User: The target is a bacterial DUF5069 domain-containing protein: MLRPPHMTAPSVPRSAYDQVDGLLYFARMLDKIRLHARGELREDFHGNLGKGADHWCVGFLHVDYETLTHRVLEGGSDEEVLNWCHAKGRSLNDVDRLVWNQFIKKLGWNDFATPRLEVLKTQSGFADRGDIQTMMEYFEVDEGRKP

The starting binder is a nanobody, numbered sequentially rather than by an antibody scheme: QVQLVETGGGLVQPGGSLRLSCTASGFTFSNNTMNWVRQAPGKGLEWLSGINQLGLRTYYADSVKGRFTISRDNAKNTLYLQMNSLQPDDTAVYFCAKQNLVTDSKGYERNVLDYWGQGTQVTVSS

Structure prediction before any mutation:
């Protein structure tokens, strides 16, 4: 059996559960921007860049997605980019983080996004998975972080 | 131990078709995203196509989109690549590869192709 040392398939972004200064999803959004710029992002993510949760995340921070994209590609850590978002748009207090985090963790559960979640589950072969009830849970299974 | 065995290669004229097969053992095939990769003479490895665990989501490199079709039969532990409209620059050794998600200490993730077969030769020549 042969194992080449440096071959990868197109990448999925990091988990939406990863946090930057206690804010969920943001690290995943930045990872998509970076992966896409390098030509490494799996193609099914391309059409949704800046839409859906990306759109809500930047809207919550009061920043423009295209402007954020340019800032991300200048380099720096996720924390530095988030601090830039606070300076360019708005700061978040503990209540803001609570509200955002609870929203994004439950997205797809008995809400406006449930029909989208059911379409995605069907397209990936997971229609009968009652344990997948949110978009973030769907990402974990679809992207191979969980069985 | 993980084993992947490619078959179905051969000599074909330009414009022709071939169907490659890859038989898998030593892991739960239906739990794994599978991929096809090729290596042309004197060239590096090129990722061609991937397919999700249950065969409902497929992905293609631009160089083969519209000409190649990946599929799988989980009951037979077999991955397929249907190759149509073959051209001389498709000449390569074709490999079946198992995907594994690797997460680094900072949470960044890569789809590593961790196990491969020995490959099957495809030659497109008049």
């Amino acid at each position: 059996m042969l194992r080449p040392p440096h071959m990868t398939a197109p990448s999925v972004p990091r988990s939406a559960y990863d946090q930057v200064d206690g804010l969920l999803y943001f690290a995943r959004m930045l990872d998509k921007i970076r992966l896409h710029a390098r030509g490494e992002l799996r193609e099914d993510f391309h059409g949704n860049l800046g839409k859906g949760a990306d759109h809500w995340c930047v809207g919550f921070l009061h920043v423009d997605y295209e402007t954020l994209t340019h800032r991300v590609l200048e380099g720096g850590s996720d924390e530095e980019v988030l601090n830039w978002c606070h300076a360019k748009g708005r700061s978040l207090n503990d209540v803001d983080r609570l509200v955002w985090n609870q929203f994004i963790k439950k997205l797809g559960w008995n809400d406006f996004a449930t029909p989208r979640l059911e379409v995605l589950k069907t397209q990936s072969g997971f229609a009968d998975r009652g344990d997948i009830q949110t978009m973030m849970e769907y990402f974990e299974v679809d992207e191979g972080r969980k069985p | 131990q993980v084993q992947l065995v490619e078959t179905g290669g051969g000599l074909v004229q330009p414009g022709g078709s071939l169907r490659l097969s890859c038989t898998a053992s030593g892991f739960t095939f239906s739990n794994n995203t599978m991929n096809w990769v090729r290596q042309a003479p004197g060239k590096g490895l090129e990722w061609l196509s991937g397919i999700n665990q249950l065969g409902l989501r497929t992905y293609y490199a631009d160089s083969v989109k519209g000409r190649f079709t990946i599929s799988r039969d989980n009951a037979k532990n077999t991955l397929y690549l249907q190759m149509n409209s073959l051209q001389p620059d498709d000449t390569a050794v074709y490999f079946c590869a198992k995907q594994n998600l690797v997460t680094d200490s900072k949470g960044y993730e890569r789809n590593v192709l961790d196990y491969w077969g020995q490959g099957t030769q495809v030659t497109v020549s008049s």

How does it sit on the target?

Model: All structures and binding effects here come from modelling and scoring, not from measurement. The nanobody's framework and CDR3 hold the target's N-terminal loop around Met7 to Pro10, and CDR3 also reaches target Arg14, Asp31 and Arg145. CDR2 lies against target Gln123 to Phe126 and a charged patch around Arg42 and Asp44.

User: What happens with Asn52 to Val in the binder's CDR2?

Model: The predicted effect is strongly negative. Asn52 hydrogen-bonds to the backbone of target Ser124, and with valine the binder cannot be placed reliably. Valine's side chain cannot make that bond, which probably contributes.

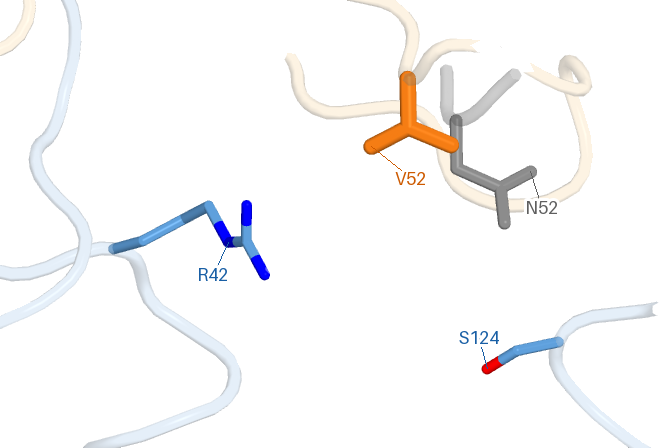
Asn52 to Val beside target Arg42 and Ser124, with the old side chain gray, the new one orange and target residues blue. Here and below, any dashes link polar atoms that lie close in one sampled model; the text follows the consensus of the predictions, so the two can differ.

User: And Val112 to Thr, in CDR3?

Model: It comes out far behind the starting design in the prediction. Val112 only grazes target Met7 and Thr8, yet the variant has no dependable binding arrangement. Such light contacts do not explain so large a loss.

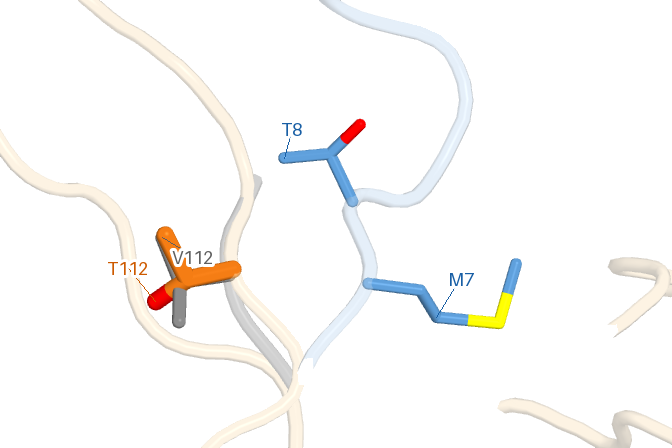
Val112 to Thr, with target Met7 and Thr8.

User: How does Tyr59 to Thr in CDR2 fare?

Model: It is computed to be highly unfavorable. Tyr59 rests against target Arg42 and Asp44, and with threonine the modelled complex becomes uncertain. Threonine is probably too short to cover the surface that the ring does.

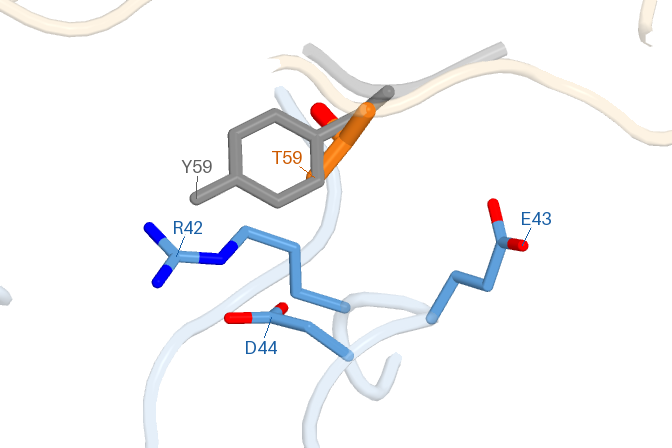
Tyr59 to Thr, with target Arg42, Glu43 and Asp44.

User: What about Leu54 to Ile, also in CDR2?

Model: This variant comes out ahead in the prediction and becomes the running best. Both side chains lie against target Gly125 and Phe126. Isoleucine keeps the hydrophobic character but branches closer to the backbone, which may fit better, though the contacts show no difference.

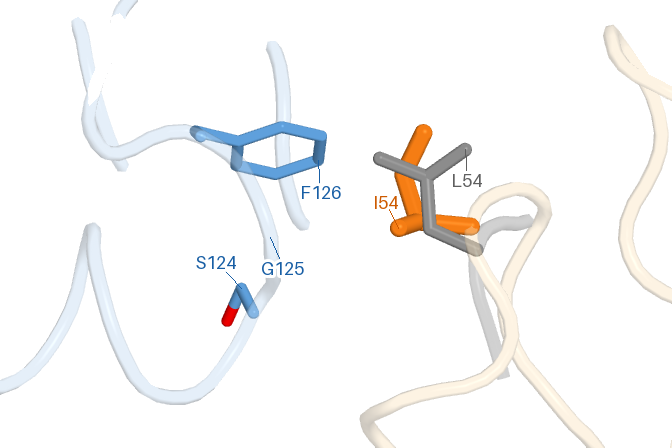
Leu54 to Ile, with target Ser124, Gly125 and Phe126.

User: With Ile54 kept, what does Leu101 to Ile do in CDR3?

Model: It is far inferior to the running best by the score. Either residue touches target Arg145, but binder Asn111 no longer nestles against target Ala9. The shifted branch may disturb the loop, so the same swap can have opposite effects at different sites.

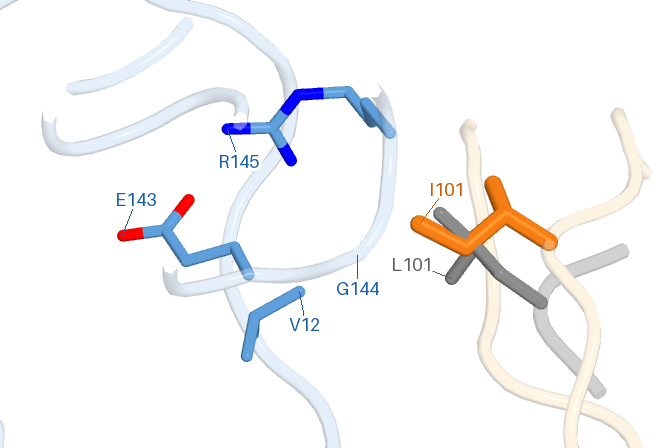
Leu101 to Ile, with target Val12, Gly144 and Arg145.

User: What about Gln53 to Met in CDR2?

Model: The predicted effect is negative. Gln53 sits against target Phe126, which methionine only brushes. Binder Ile54 and Leu56 shift their contacts toward target Ser124 and Gln123, and binder Asn52 loses its bond to target Ser124, suggesting that CDR2 settles less well.

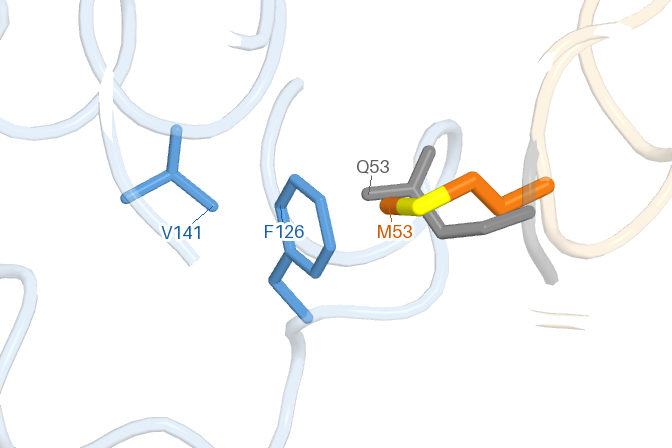
Gln53 to Met, with target Phe126 and Val141.

User: And Asn35 to Tyr in CDR1?

Model: That variant is expected to be a much weaker binder. Asn35 hardly reaches target Ala9, and tyrosine only skims target Pro10 and Arg42. New polar contacts appear elsewhere, but binder Asn111 loses its packing against target Ala9 and its bond to the Pro10 backbone. The bulky ring may unsettle that part of CDR3.

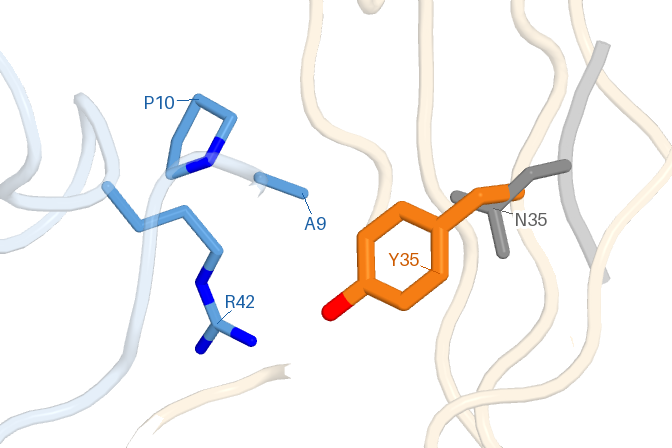
Asn35 to Tyr, with target Ala9, Pro10 and Arg42.

User: How does the binder respond to Leu101 to Val?

Model: It comes out far behind in the prediction. Leucine presses against target Arg145, whereas valine makes only glancing contact with target Glu143, Gly144 and Arg145. The shorter side chain seems to lack the reach.

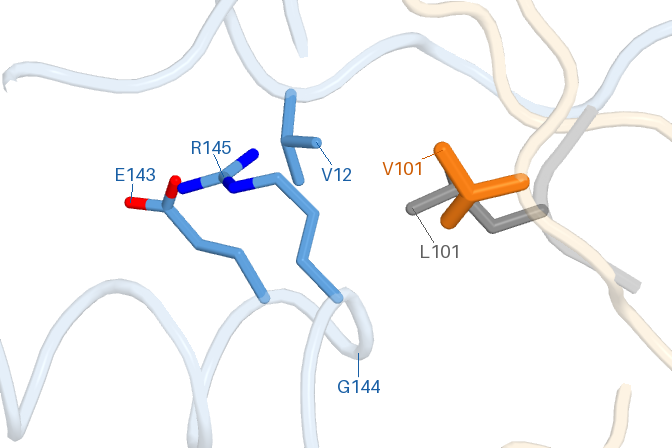
Leu101 to Val, with target Glu143, Gly144 and Arg145.

User: And Leu101 to Asp?

Model: This mutation is computed to be very unfavorable. Aspartate could in principle pair with target Arg145, but it gives up leucine's contact there and merely grazes target Gly144. Binder Tyr108 and Glu109 also lose packing, although binder Arg110 gains a salt bridge to target Asp31. The site appears to value nonpolar shape over an opposite charge.

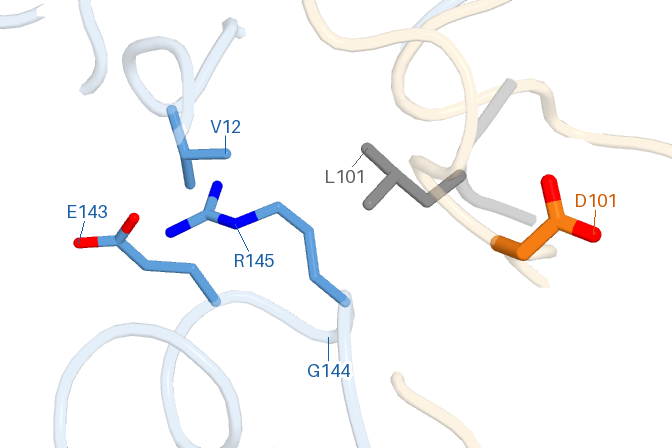
Leu101 to Asp, with target Glu143, Gly144 and Arg145.

User: What does Arg57 to Ser do in CDR2?

Model: Its predicted effect is strongly negative. Arg57 forms salt bridges with target Asp44 and Asp142, hydrogen-bonds to target Ser124 and Tyr138, and lies along Gln123 and Ser124. Serine keeps only the Ser124 hydrogen bond. A long, positive side chain seems to suit this acidic spot, even with target Arg42 nearby.

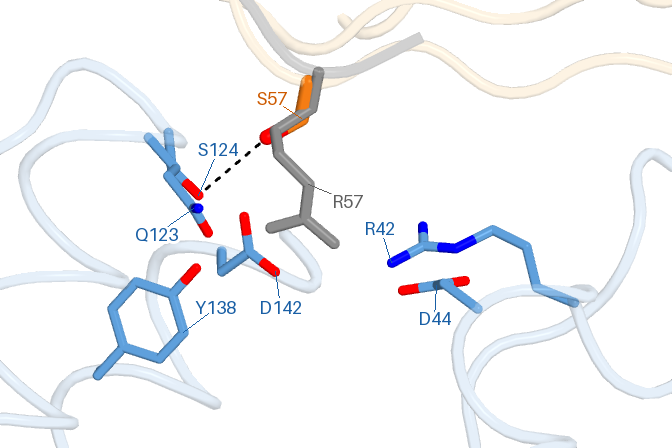
Arg57 to Ser, with target Asp44, Ser124, Tyr138 and Asp142.

User: What about Gln53 to Arg in the same loop?

Model: The variant is superior by the score, so Arg53 joins Ile54 in the running best. Unlike methionine, arginine preserves the contact with target Phe126, and it adds a hydrogen bond to the backbone of target Val141. The binder also gains contacts with target Arg3 and Pro4. Length with a polar tip may be what helps, despite the like charge of target Arg129 close by.

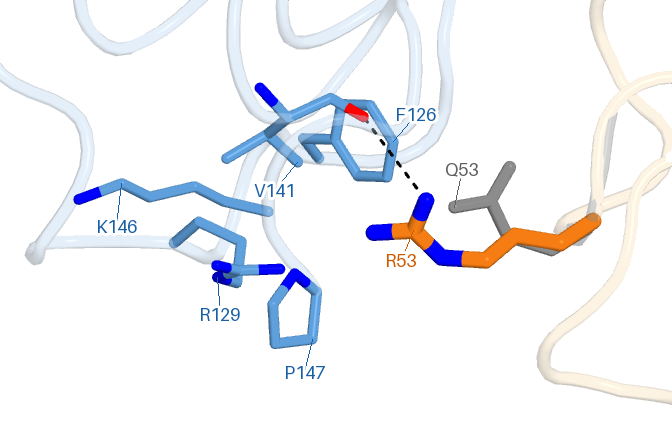
Gln53 to Arg, with target Phe126, Arg129 and Val141.

User: On that binder, how does Leu101 to Tyr fare?

Model: It is expected to be a far weaker binder. Leucine here touches target Gly144 and Arg145, while tyrosine retains only Arg145. In CDR2, Asn52 loses its bond to target Ser124 and Arg53 its packing against target Phe126. The larger ring may push the binder out of position.

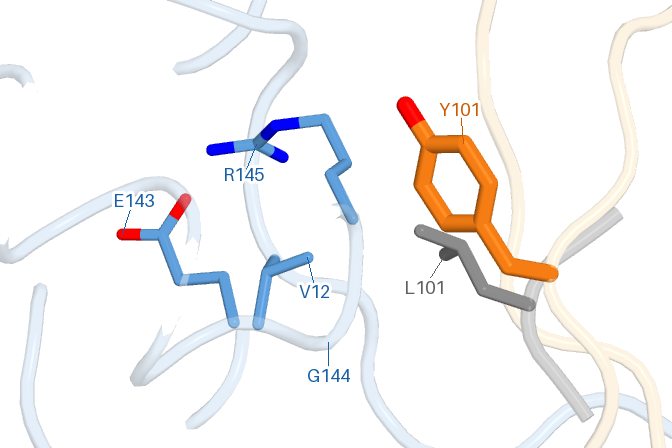
Leu101 to Tyr, with target Val12, Gly144 and Arg145.

User: And Asn111 to Ile in CDR3?

Model: It is far inferior by the score. Asn111 pairs backbone to backbone with target Ala9, rests against it, and hydrogen-bonds through its side chain to the target Pro10 backbone. With isoleucine no trustworthy complex emerges, which suggests that the amide helps anchor the target's loop.

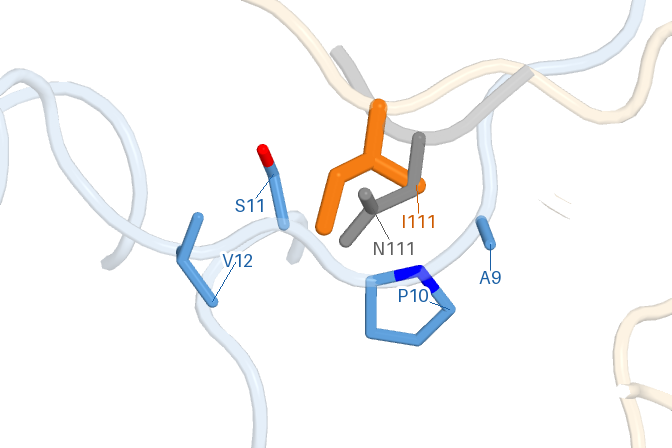
Asn111 to Ile, with target Ala9, Pro10, Ser11 and Val12.

User: What happens with Glu109 to Asn in CDR3?

Model: The predicted effect is positive, and Asn109 is carried into the running best. Glutamate forms a salt bridge with target Arg145, whereas asparagine lies against target Val12 and hydrogen-bonds to the Pro13 backbone. Binder Tyr59 also gains contact with target Glu43. A snug backbone bond may be worth more here than a charge pair, which is costly to strip of water.

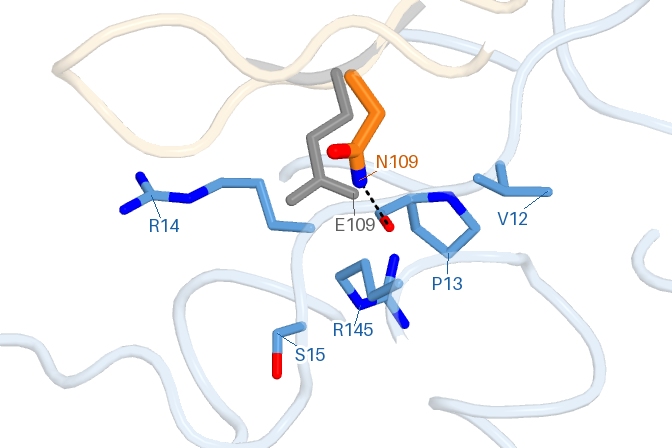
Glu109 to Asn, with target Val12, Pro13 and Arg145.

User: And Asn109 to Gln at that position?

Model: It comes out behind in the prediction. The longer amide leaves target Val12 and Pro13, instead touching target Arg14 and Arg145 and hydrogen-bonding to the latter. Glutamate also reaches toward Arg145, so asparagine's advantage probably lies in its length and not just in its lack of charge.

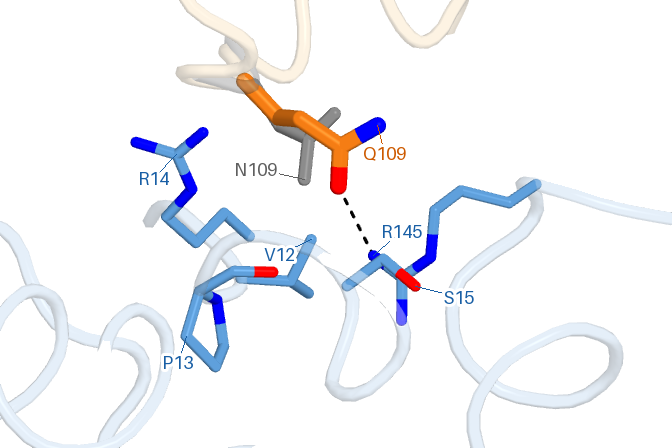
Asn109 to Gln, with target Val12, Pro13, Arg14 and Arg145.

User: What about Tyr108 to Asp in CDR3?

Model: The mutation is computed to be unfavorable. Tyrosine lies across target Arg14 and Asp31. Aspartate gains a salt bridge with the first but brings a like charge near the second, and CDR2's contacts shift too. A neutral ring may suit this mixed-charge surface better.

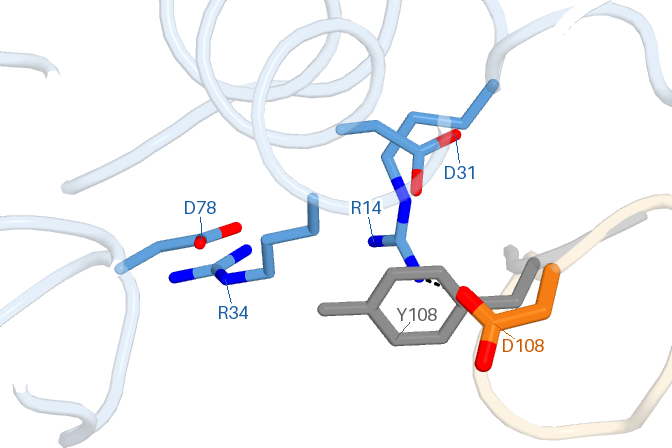
Tyr108 to Asp, with target Arg14, Asp31, Arg34 and Asp78.

User: Which design is best overall?

Model: The one carrying Gln53 to Arg, Leu54 to Ile and Glu109 to Asn. It is expected to be a much stronger binder than the starting design, and its interface is modelled with confidence.

Its sequence is: QVQLVETGGGLVQPGGSLRLSCTASGFTFSNNTMNWVRQAPGKGLEWLSGINRIGLRTYYADSVKGRFTISRDNAKNTLYLQMNSLQPDDTAVYFCAKQNLVTDSKGYNRNVLDYWGQGTQVTVSS

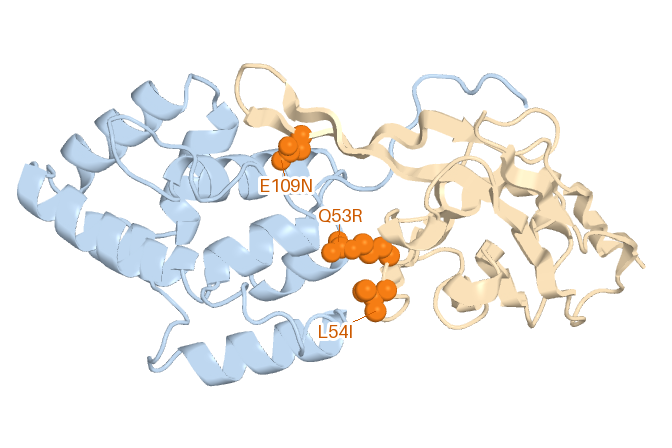
The whole final complex, with the target pale blue, the binder pale orange and the side chains that differ from the start as orange spheres.

User: What does this target want from a binder?

Model: The predictions favor short amides that bond to the backbone of the target: binder Asn52 to Ser124, Asn109 to Pro13 and Asn111 to Pro10. They favor a long, positive Arg57 near target Asp44, and aromatic rings at binder positions 59 and 108, over surfaces of mixed charge. Beside target Phe126 they prefer Ile54 and Arg53, although the bond from Arg53 to target Val141 is absent from the final model.

At binder position 101, against target Gly144 and Arg145, leucine is predicted to do far better than isoleucine, valine, aspartate or tyrosine. The binder's hydrophobic Val37, Leu45, Trp47, Leu113 and Trp116 cradle the target's N-terminal loop, though no variant tests them.

The predictions argue against making the anchoring amides hydrophobic, shortening binder Arg57 or Tyr59, and adding an acid merely because a target arginine is near. They also disfavor a bulky ring at binder position 35 and a polar threonine at 112, even though the original residues there scarcely touch the target.